Side-chain edits in an antibody Fv modelled against RimP

The starting design is an antibody Fv of 222 residues, modelled on the bacterial ribosome maturation factor RimP. All structures and effects described here come from computational prediction, and none is confirmed by experiment. Residues are numbered sequentially along each chain.

Target: MNDKLKNIVEPHLAEDHILLDAVEDPRGSYLRIIIDSENSITLDETTSLTKNLKGSAEFETMYPNGYRLEVSTPGLDNSLKFPFQYKKNINRRLKVAFIDNEMEKEFVGRLLAANDEIVEVASAKRSIKLTYEQITDAKVMVSFK

Starting design: VH: EVQLVQSGPELKKPGASVKVSCKASGYTFTILYINWVRQAPGQGLEWMGWINNGYDETTYADDFKGRFVFSLDTSVSTAYLQISSLKAEDTAVYYCERVNGFYNWGQGTLVTVSS VL: DIQVTQSPSSLSASVGDRVTITCITSTDDDNVPNWYQQKPGKVPKLLISGVDNLQPGVPSRFSGSGSGTDFTLTISSLQPEDVATYYCLQMYGSGNTFGQGTKVEIK

Predicted structure:
Amino acid sequence: MNDKLKNIVEPHLAEDHILLDAVEDPRGSYLRIIIDSENSITLDETTSLTKNLKGSAEFETMYPNGYRLEVSTPGLDNSLKFPFQYKKNINRRLKVAFIDNEMEKEFVGRLLAANDEIVEVASAKRSIKLTYEQITDAKVMVSFK
Amino acid sequence: EVQLVQSGPELKKPGASVKVSCKASGYTFTILYINWVRQAPGQGLEWMGWINNGYDETTYADDFKGRFVFSLDTSVSTAYLQISSLKAEDTAVYYCERVNGFYNWGQGTLVTVSS
Amino acid sequence: DIQVTQSPSSLSASVGDRVTITCITSTDDDNVPNWYQQKPGKVPKLLISGVDNLQPGVPSRFSGSGSGTDFTLTISSLQPEDVATYYCLQMYGSGNTFGQGTKVEIK
């Protein structure tokens, strides 16, 4: 995440919105902001954030030579980071990397449950319960059929 | 804690419609994952399908495609099951089940269809 | 939808007996079973999620096992309060399906 872009964007976020990523193209001409929420995010909300950023003095000062700005929600390739993101993906297949007894492990299975403290993921052989602190990465697996 | 409270029993004639409600409380009402399950008198459980606004999916089991419609109203944390063109064989208890974390069941709604 | 068959459809056993209920699916589509108990006049109760995860408050005499298309609920020592109908719910890629149920009674 680009820290200068993060510092400009965060003050413009709605209370229930979370900044997941803020990326500046190495050439500095393309900016991508990824947000998420406990609620559904509408096109009007992403459009409003785009307009607010383009209209801000901080943004104009930081990028005086022009830019292309994209505001979106997470795609399938984005890692799940917050409990609400897991709660939004119940019953989907996840690939979860986690620490158990100081060893890195991986589990692939269906997300059966998520609360504020733990998740339960199950394969056809067994289930596993993990705290969010144990999880190092989690992604929704794409289904092609 | 999630508590699921369903609407009361319904007595209907063939050809009518019914709408069963399932109100969830005790968690953020913005995300709902609800299974619907039917149990005809003296019979086993049948999974009817589910609906969620986590990734906006509605799925119906094969036997429930058509006359059965699920919906959500997140402003009141409520899921609905609507059954149109009621038949005698629709007589059953209809359950909602929350899938997120604790698998809480509603108390069931008896729908009776008789002429 | 897949076909899910429980065996037996009913059984009668003595207190202390080991009881085994099986749940077989017609296809292997990354099936994951949940097991439910329903006592007469009551709503169903989840006993075991995700093949083998025993739910809080469920006695340790209940256990789940299996893989692929064959899954089992075991009651290691049947108790009077275990009189109920037991259901497996198979969760798979395109939906869920209940088995027809197994009624357990005490001799």
């Amino acid at each position: 995440m680009n820290d200068k872009l993060k510092n400009i964007v965060e003050p413009h976020l709605a209370e229930d919105h979370i900044l997941l990523d803020a990326v500046e193209d190495p050439r500095g001409s393309y900016l991508r902001i990824i947000i998420d929420s406990e609620n559904s995010i509408t096109l009007d909300e992403t459009t409003s954030l785009t307009k607010n950023l383009k209209g801000s003095a901080e943004f104009e000062t930081m990028y005086p030579n022009g830019y292309r700005l994209e505001v979106s929600t997470p795609g399938l390739d984005n890692s799940l980071k917050f409990p609400f993101q897991y709660k939004k993906n119940i019953n989907r297949r996840l690939k979860v990397a986690f620490i158990d007894n100081e060893m890195e492990k991986e589990f692939v299975g269906r997300l059966l449950a998520a609360n504020d403290e733990i998740v339960e993921v199950a394969s056809a052989k067994r289930s596993i319960k993990l705290t969010y602190e144990q999880i190092t990465d989690a992604k929704v697996m794409v289904s092609f059929k | 804690e999630v508590q699921l409270v369903q609407s009361g029993p319904e007595l209907k004639k063939p050809g009518a419609s019914v709408k069963v409600s399932c109100k969830a409380s005790g968690y953020t009402f913005t995300i709902l994952y609800i299974n619907w399950v039917r149990q005809a008198p003296g019979q086993g459980l049948e999974w009817m399908g589910w609906i969620n606004n986590g990734y906006d999916e509605t799925t119906y089991a094969d036997d429930f495609k058509g006359r059965f419609v699920f919906s959500l109203d997140t402003s009141v944390s409520t899921a609905y099951l609507q059954i149109s063109s009621l038949k005698a064989e629709d007589t059953a208890v209809y359950y909602c089940e929350r899938v997120n974390g604790f698998y809480n069941w509603g108390q069931g709604t008896l729908v009776t269809v008789s002429s | 939808d897949i076909q899910v068959t429980q065996s037996p459809s009913s059984l009668s056993a003595s207190v202390g007996d080991r009881v085994t209920i099986t749940c077989i699916t017609s296809t292997d589509d990354d099936n994951v079973p949940n097991w439910y108990q329903q006592k007469p006049g009551k709503v169903p109760k989840l006993l075991i999620s995700g093949v083998d995860n025993l739910q809080p408050g469920v006695p340790s005499r209940f256990s789940g096992s299996g893989s692929g298309t064959d899954f089992t609920l075991t009651i290691s020592s049947l108790q009077p309060e275990d009189v109920a109908t037991y259901y497996c719910l198979q969760m798979y890629g395109s939906g869920n399906t209940f088995g027809q149920g197994t009624k357990v009674e005490i001799k």

The heavy chain sits on the target stretch from K88 to R92, where a helix gives way to a strand. Heavy-chain I31, Y33 and W50 rest against target K88, I90 and N91, respectively, and heavy-chain Y55 lies against target N89 and R92. The light chain covers the neighbouring strands and a loop. Light-chain D30 forms a salt bridge with target R93, light-chain M91 rests on target L112, and light-chain residues 49 to 53 run along target E120 and A124 to K129. Each step is compared with the working design, the best one up to that point.

The first step changes heavy-chain Y to R at position 55, in CDR-H2, and predicted affinity is essentially unchanged. The tyrosine's contact with target N89 and its hydrogen bond to the target I90 backbone give way to packing against target K88 and R92. The arginine also brings its positive charge close to that of R92, so gains and costs may cancel. The edit is not kept.

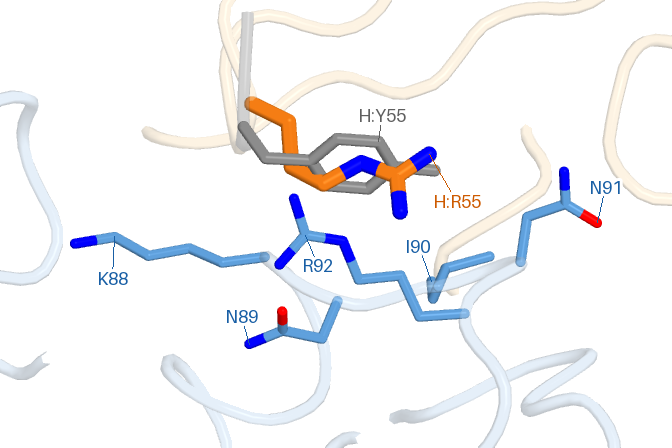
Heavy-chain Y to R at position 55 beside target K88 to R92, with the old side chain in gray, the new one in orange and target residues in blue. In every panel, a dashed line is a polar contact in that particular model; the text goes by what most predictions agree on, which may be fewer bonds.

The second step changes light-chain S to T at framework position 49, and the variant scores far below the working design. The serine hydrogen-bonds to target E120, whereas the threonine variant has no reliable placement on the target. Threonine retains the hydroxyl, so its extra methyl group may crowd the site or turn the hydroxyl away. The serine stays.

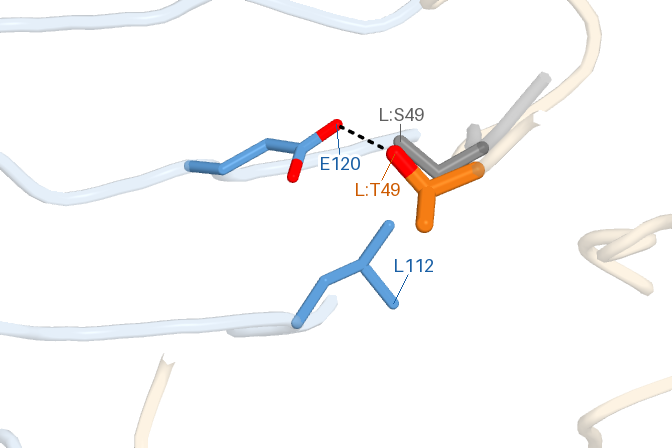
Light-chain S to T at position 49, with target L112 and E120.

The third step combines heavy-chain T to N at position 30 with light-chain S to I at position 49 and D to E at position 52. Predicted affinity decreases sharply, and no dependable complex emerges. Heavy-chain T30 only grazes target E38 and N39, but both light-chain positions make specific hydrogen bonds. Isoleucine cannot replace the serine's bond to target E120, and the longer glutamate may overshoot target S127, whose backbone and side chain both bond to the aspartate. The individual effects cannot be separated, and all three edits are dropped.

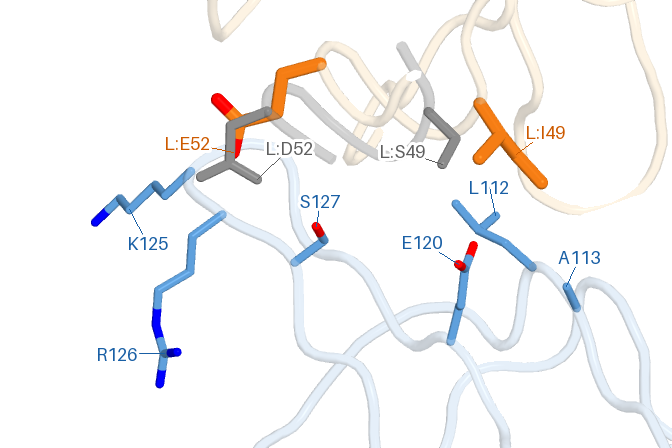
Light-chain D to E at position 52 and S to I at position 49, with target L112, E120 and K125 to S127.

The fourth step changes heavy-chain L to R at position 32 and N to D at position 100, and the result is expected to be a stronger binder. The leucine in CDR-H1 has no consistent partner, while the arginine reaches target E38, forms a salt bridge, bonds to its backbone and also lies against target K87. In CDR-H3, the asparagine only brushes target I90 and A114, while the aspartate settles against the oppositely charged K87. Heavy-chain E57 also gains a salt bridge with target R92, and heavy-chain V99 meets target I90. Better charge matching is a plausible cause, though neither edit is tested alone. Both enter the working design.

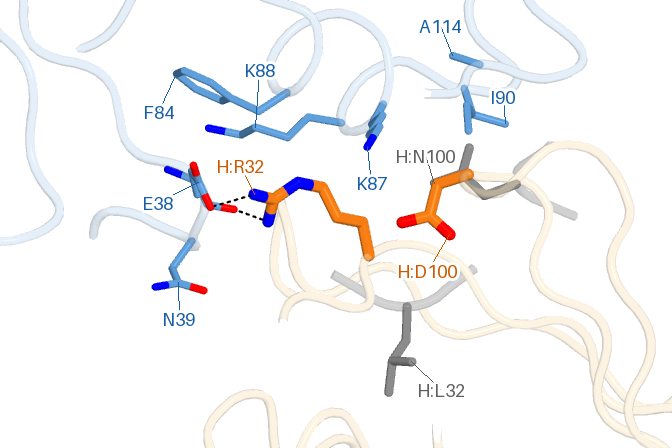
Heavy-chain L to R at position 32 and N to D at position 100, with target E38, N39, K87, I90 and A114.

The fifth step changes heavy-chain Y to N at position 33, along with light-chain Y to F at position 92 and G to D at position 93. Predicted affinity increases. The asparagine preserves the tyrosine's packing against target I90 and adds a hydrogen bond to the target K87 backbone. In CDR-L3, the glycine's backbone bond to target N91 is replaced by salt bridges from the aspartate to target R93 and R110, a natural match for this basic patch. Either aromatic residue at light-chain position 92 makes only marginal contact with R110. The new polar contacts probably outweigh some packing lost elsewhere, but the credit belongs to the set, and all three edits are carried forward.

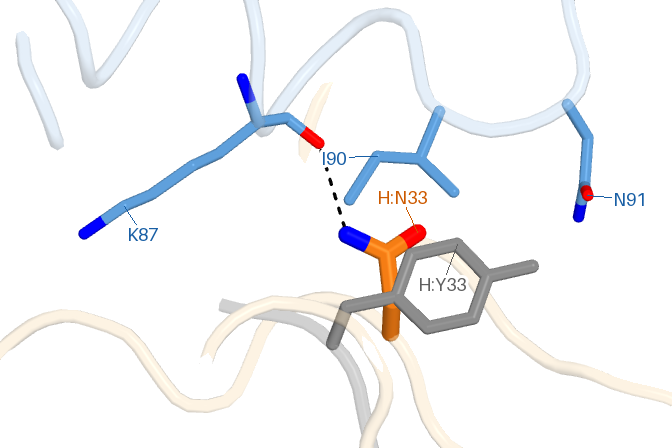
Heavy-chain Y to N at position 33, with target K87, I90 and N91.

The sixth step changes heavy-chain Y to E at position 55 and D to R at position 100, and the pair is predicted to weaken binding greatly. In the working design, Y55 lies against target K88 and N89 and hydrogen-bonds to N89, while D100 sits loosely near target K87, I90, A114 and N115. The variant cannot be placed with confidence. A long, positive side chain near K87 could be unfavourable, although the glutamate may also contribute. Neither edit is retained.

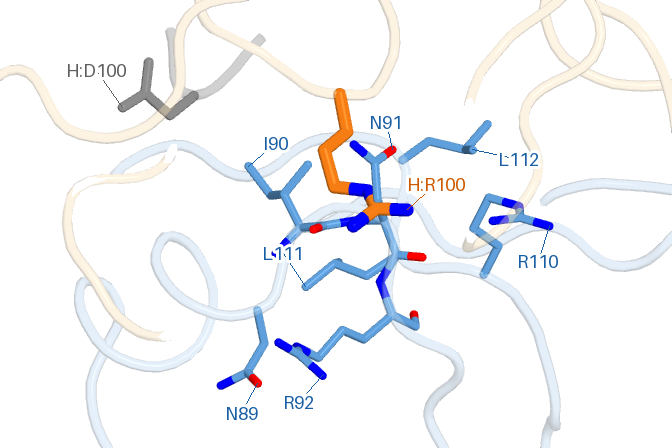
Heavy-chain D to R at position 100, with the variant laid onto the earlier design's pose near target N89 to R92 and R110 to L112.

The seventh step changes heavy-chain D to Y at position 100, and the variant scores far below the working design, with no settled binding position. The aspartate's light contacts do not account for so large an effect. There may be too little room for a ring between target K87, I90 and A114, or the negative charge may matter near the lysine. The aspartate remains.

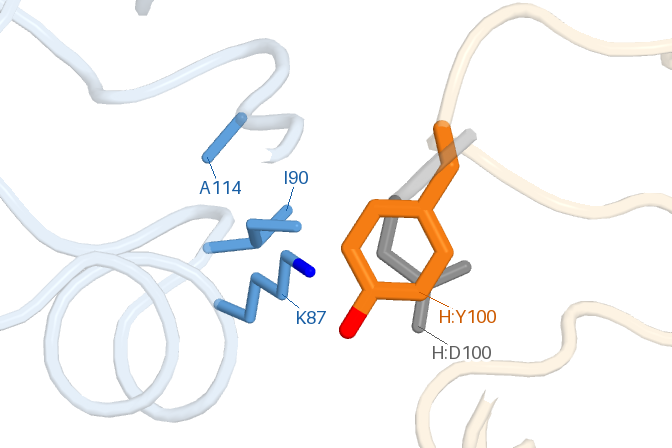
Heavy-chain D to Y at position 100, with target K87, I90 and A114.

The eighth step changes heavy-chain R to L at position 32, and light-chain D to V at position 29 and D to G at position 93. This variant is expected to be a much weaker binder. The leucine gives up the arginine's contacts with target E38 and K87. The valine loses a backbone bond to target R93, and the glycine loses the salt bridges to target R93 and R110, leaving these two residues just skimming target F144 and S143. The result suggests that the charged residues matter collectively, without showing which matters most. The working design is unchanged.

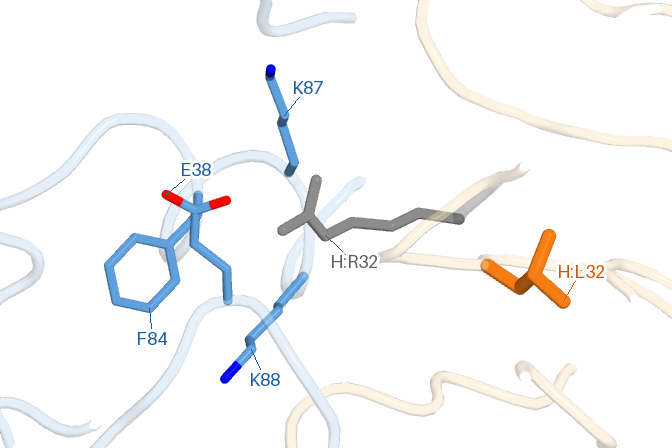
Heavy-chain R to L at position 32, with target E38, F84, K87 and K88.

The ninth step changes light-chain V to F at position 32 and S to T at position 49, and predicted affinity decreases. The valine rests on target A122, while the phenylalanine spreads across target R110, L112, A122 and S123. The threonine bonds to R110 in place of target E120, and the whole Fv shifts, costing heavy-chain R32 and N33 their contacts with target K87. The larger ring may support an alternative placement that threonine alone does not find, but its broader packing yields no net gain. Both edits are discarded.

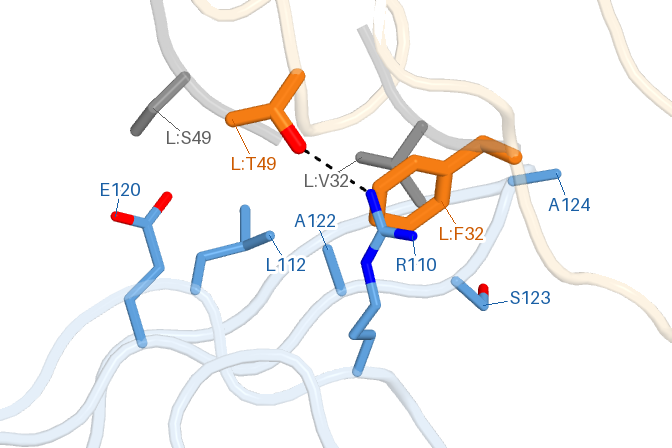
Light-chain V to F at position 32 and S to T at position 49, with target R110, L112, E120 and A122 to A124.

The tenth step changes heavy-chain F to L at position 29 and Y to H at position 55, and the variant scores about level with the working design. Neither residue at position 29 engages the target consistently. The histidine keeps the tyrosine's contacts with target K88 and N89, adds a bond to the K88 backbone and reaches target R92. These additions bring no evident benefit, and the pair is not adopted.

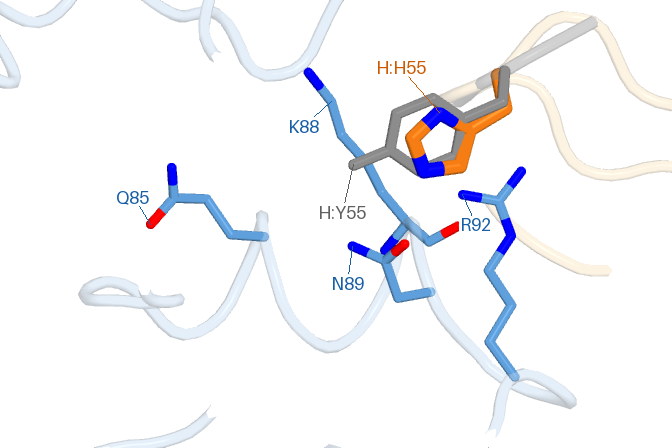
Heavy-chain Y to H at position 55, with target Q85, K88, N89 and R92.

The eleventh step pairs heavy-chain Y to F at position 55 with light-chain G to E at position 50. The combination is predicted to weaken binding severely, and the placement of the Fv becomes uncertain. Phenylalanine lacks the hydroxyl available for bonding to target N89. The glycine, in CDR-L2, pairs backbone to backbone with target S127, a close approach that a glutamate side chain could disrupt. That disruption is plausible but untested in isolation, and neither edit is kept.

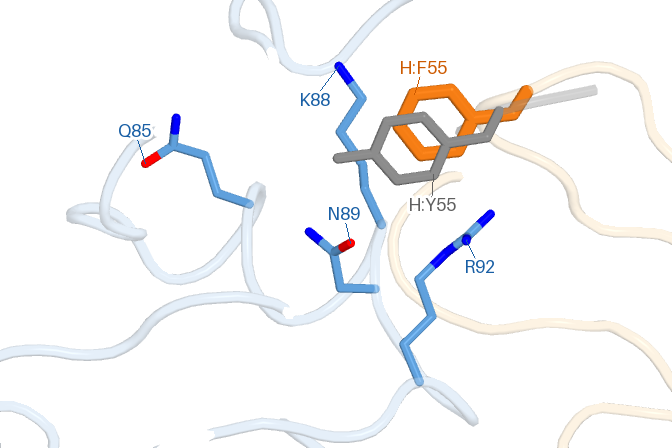
Heavy-chain Y to F at position 55, with the variant laid onto the earlier design's pose near target Q85, K88, N89 and R92.

The twelfth step changes heavy-chain N to W at position 52, and predicted affinity decreases steeply. The asparagine, in CDR-H2, hydrogen-bonds to the target K88 backbone, whereas the tryptophan variant yields no trustworthy complex. A bulky indole probably cannot fit where a small amide approaches the backbone so closely. The asparagine is retained.

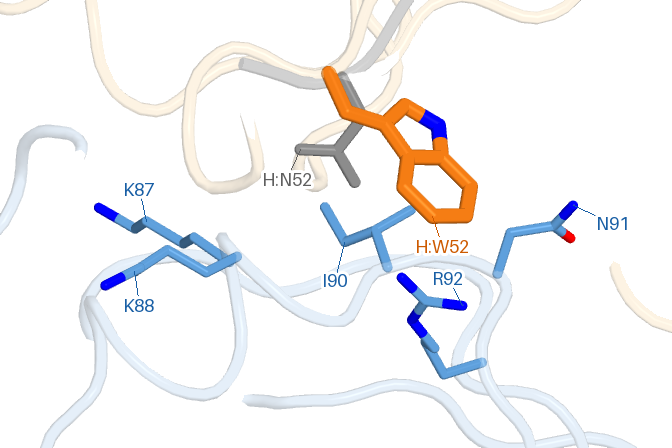
Heavy-chain N to W at position 52, with target K87, K88 and I90 to R92.

The thirteenth step changes light-chain M to W at position 91, giving a variant expected to be a far weaker binder. The methionine, in CDR-L3, lies against target L112, and with tryptophan the Fv has no well-defined position. Both side chains are hydrophobic, which suggests that the site needs the slimmer, flexible shape of methionine. The edit is dropped.

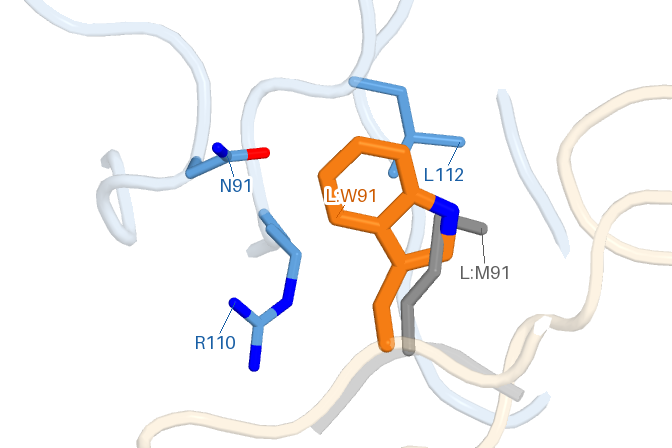
Light-chain M to W at position 91, with target N91, R110 and L112.

The fourteenth step changes heavy-chain N to H at position 33, and predicted affinity stays about the same. The histidine still rests on target I90, but hydrogen-bonds to target N91 in place of the K87 backbone. The exchange appears even, and the working design keeps its asparagine.

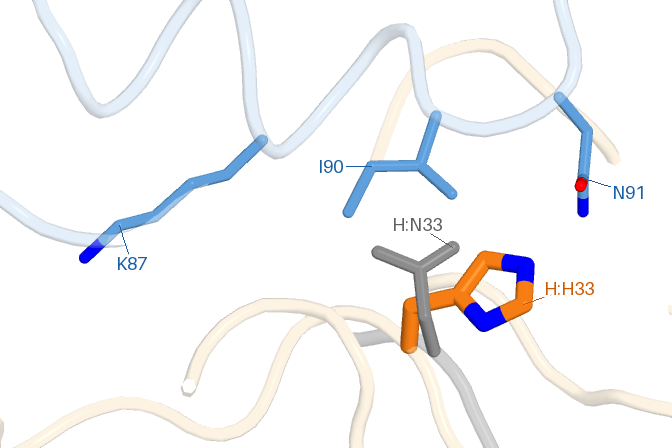
Heavy-chain N to H at position 33, with target K87, I90 and N91.

The fifteenth step changes heavy-chain F to Y at position 29 and Y to S at position 55, and the variant scores on a par with the working design. Position 29 again has no regular partner, and the short serine loses the contacts of Y55 with target K88 and N89. Those contacts therefore seem dispensable, which also points toward the accompanying edits as the larger liabilities in the sixth and eleventh steps. The pair is not carried forward.

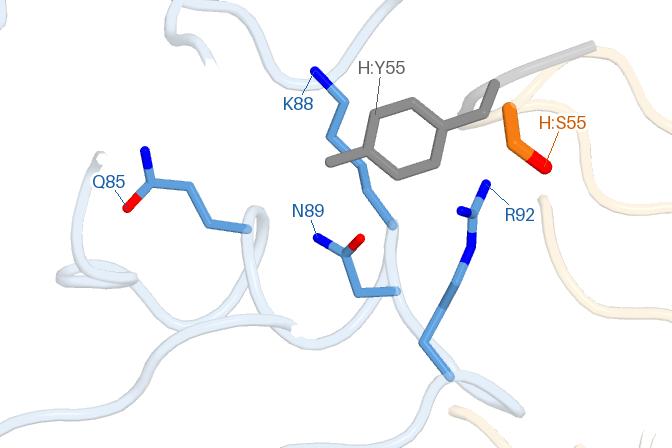
Heavy-chain Y to S at position 55, with target Q85, K88, N89 and R92.

The sixteenth step changes heavy-chain Y to R at position 55, now in the updated working design, and the edit is predicted to strengthen binding. The tyrosine's bond to target N89 gives way to hydrogen bonds with the backbones of target K88 and I90, and the arginine lies against target R92 despite their like charges. Heavy-chain N52 gains a bond to the target K87 backbone and heavy-chain R32 gains one to target N39, although the salt bridge from heavy-chain E57 to R92 is lost. The same edit is neutral in the first step, where the arginine makes no backbone bonds, so the intervening edits may position it more favourably. It is kept.

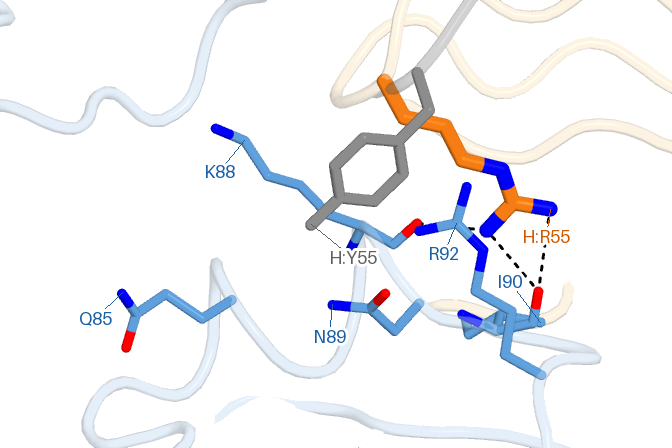
Heavy-chain Y to R at position 55, with target Q85, K88, N89, I90 and R92.

The resulting design is the best overall. It carries heavy-chain R32, N33, R55 and D100 and light-chain F92 and D93, and it scores far above the starting design, with moderate confidence in the predicted interface.

Final design: VH: EVQLVQSGPELKKPGASVKVSCKASGYTFTIRNINWVRQAPGQGLEWMGWINNGRDETTYADDFKGRFVFSLDTSVSTAYLQISSLKAEDTAVYYCERVDGFYNWGQGTLVTVSS VL: DIQVTQSPSSLSASVGDRVTITCITSTDDDNVPNWYQQKPGKVPKLLISGVDNLQPGVPSRFSGSGSGTDFTLTISSLQPEDVATYYCLQMFDSGNTFGQGTKVEIK

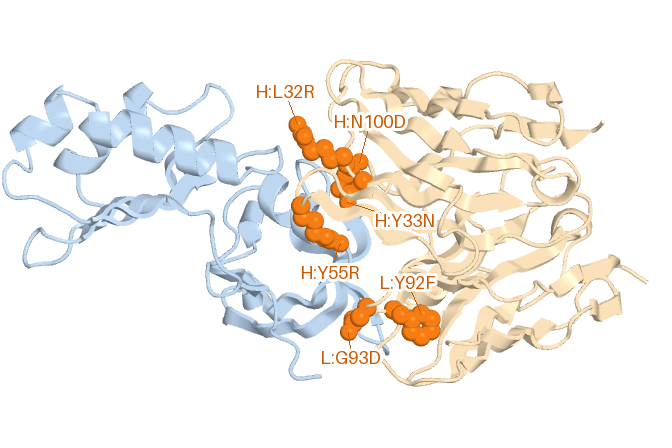
The whole final complex, with the target in pale blue, the binder in pale orange and the side chains that differ from the start as orange spheres.

For this target, the predictions favor local charge matching: an arginine at heavy-chain position 32 for target E38, an aspartate at heavy-chain position 100 near target K87, and aspartates at light-chain positions 30 and 93 for the basic patch of target R93 and R110. The target backbone from K87 to I90 suits hydrogen-bond donors, supplied by heavy-chain N33, N52 and R55. Histidine serves about as well at position 33, and position 55 is fairly tolerant, with arginine helping only in the later setting. Nonpolar contact comes from light-chain M91 on target L112, heavy-chain V99 on target I90 and heavy-chain F102 along target A113 to N115 and I118 to E120.

The predictions also favor keeping light-chain S49, G50 and D52 small and able to bond to target E120 and S127, although the evidence for the latter two comes from combined edits. The changes to avoid are branching at light-chain position 49, large aromatic side chains at heavy-chain positions 52 and 100 or light-chain position 91, and joint removal of the charged residues facing target E38, R93 and R110.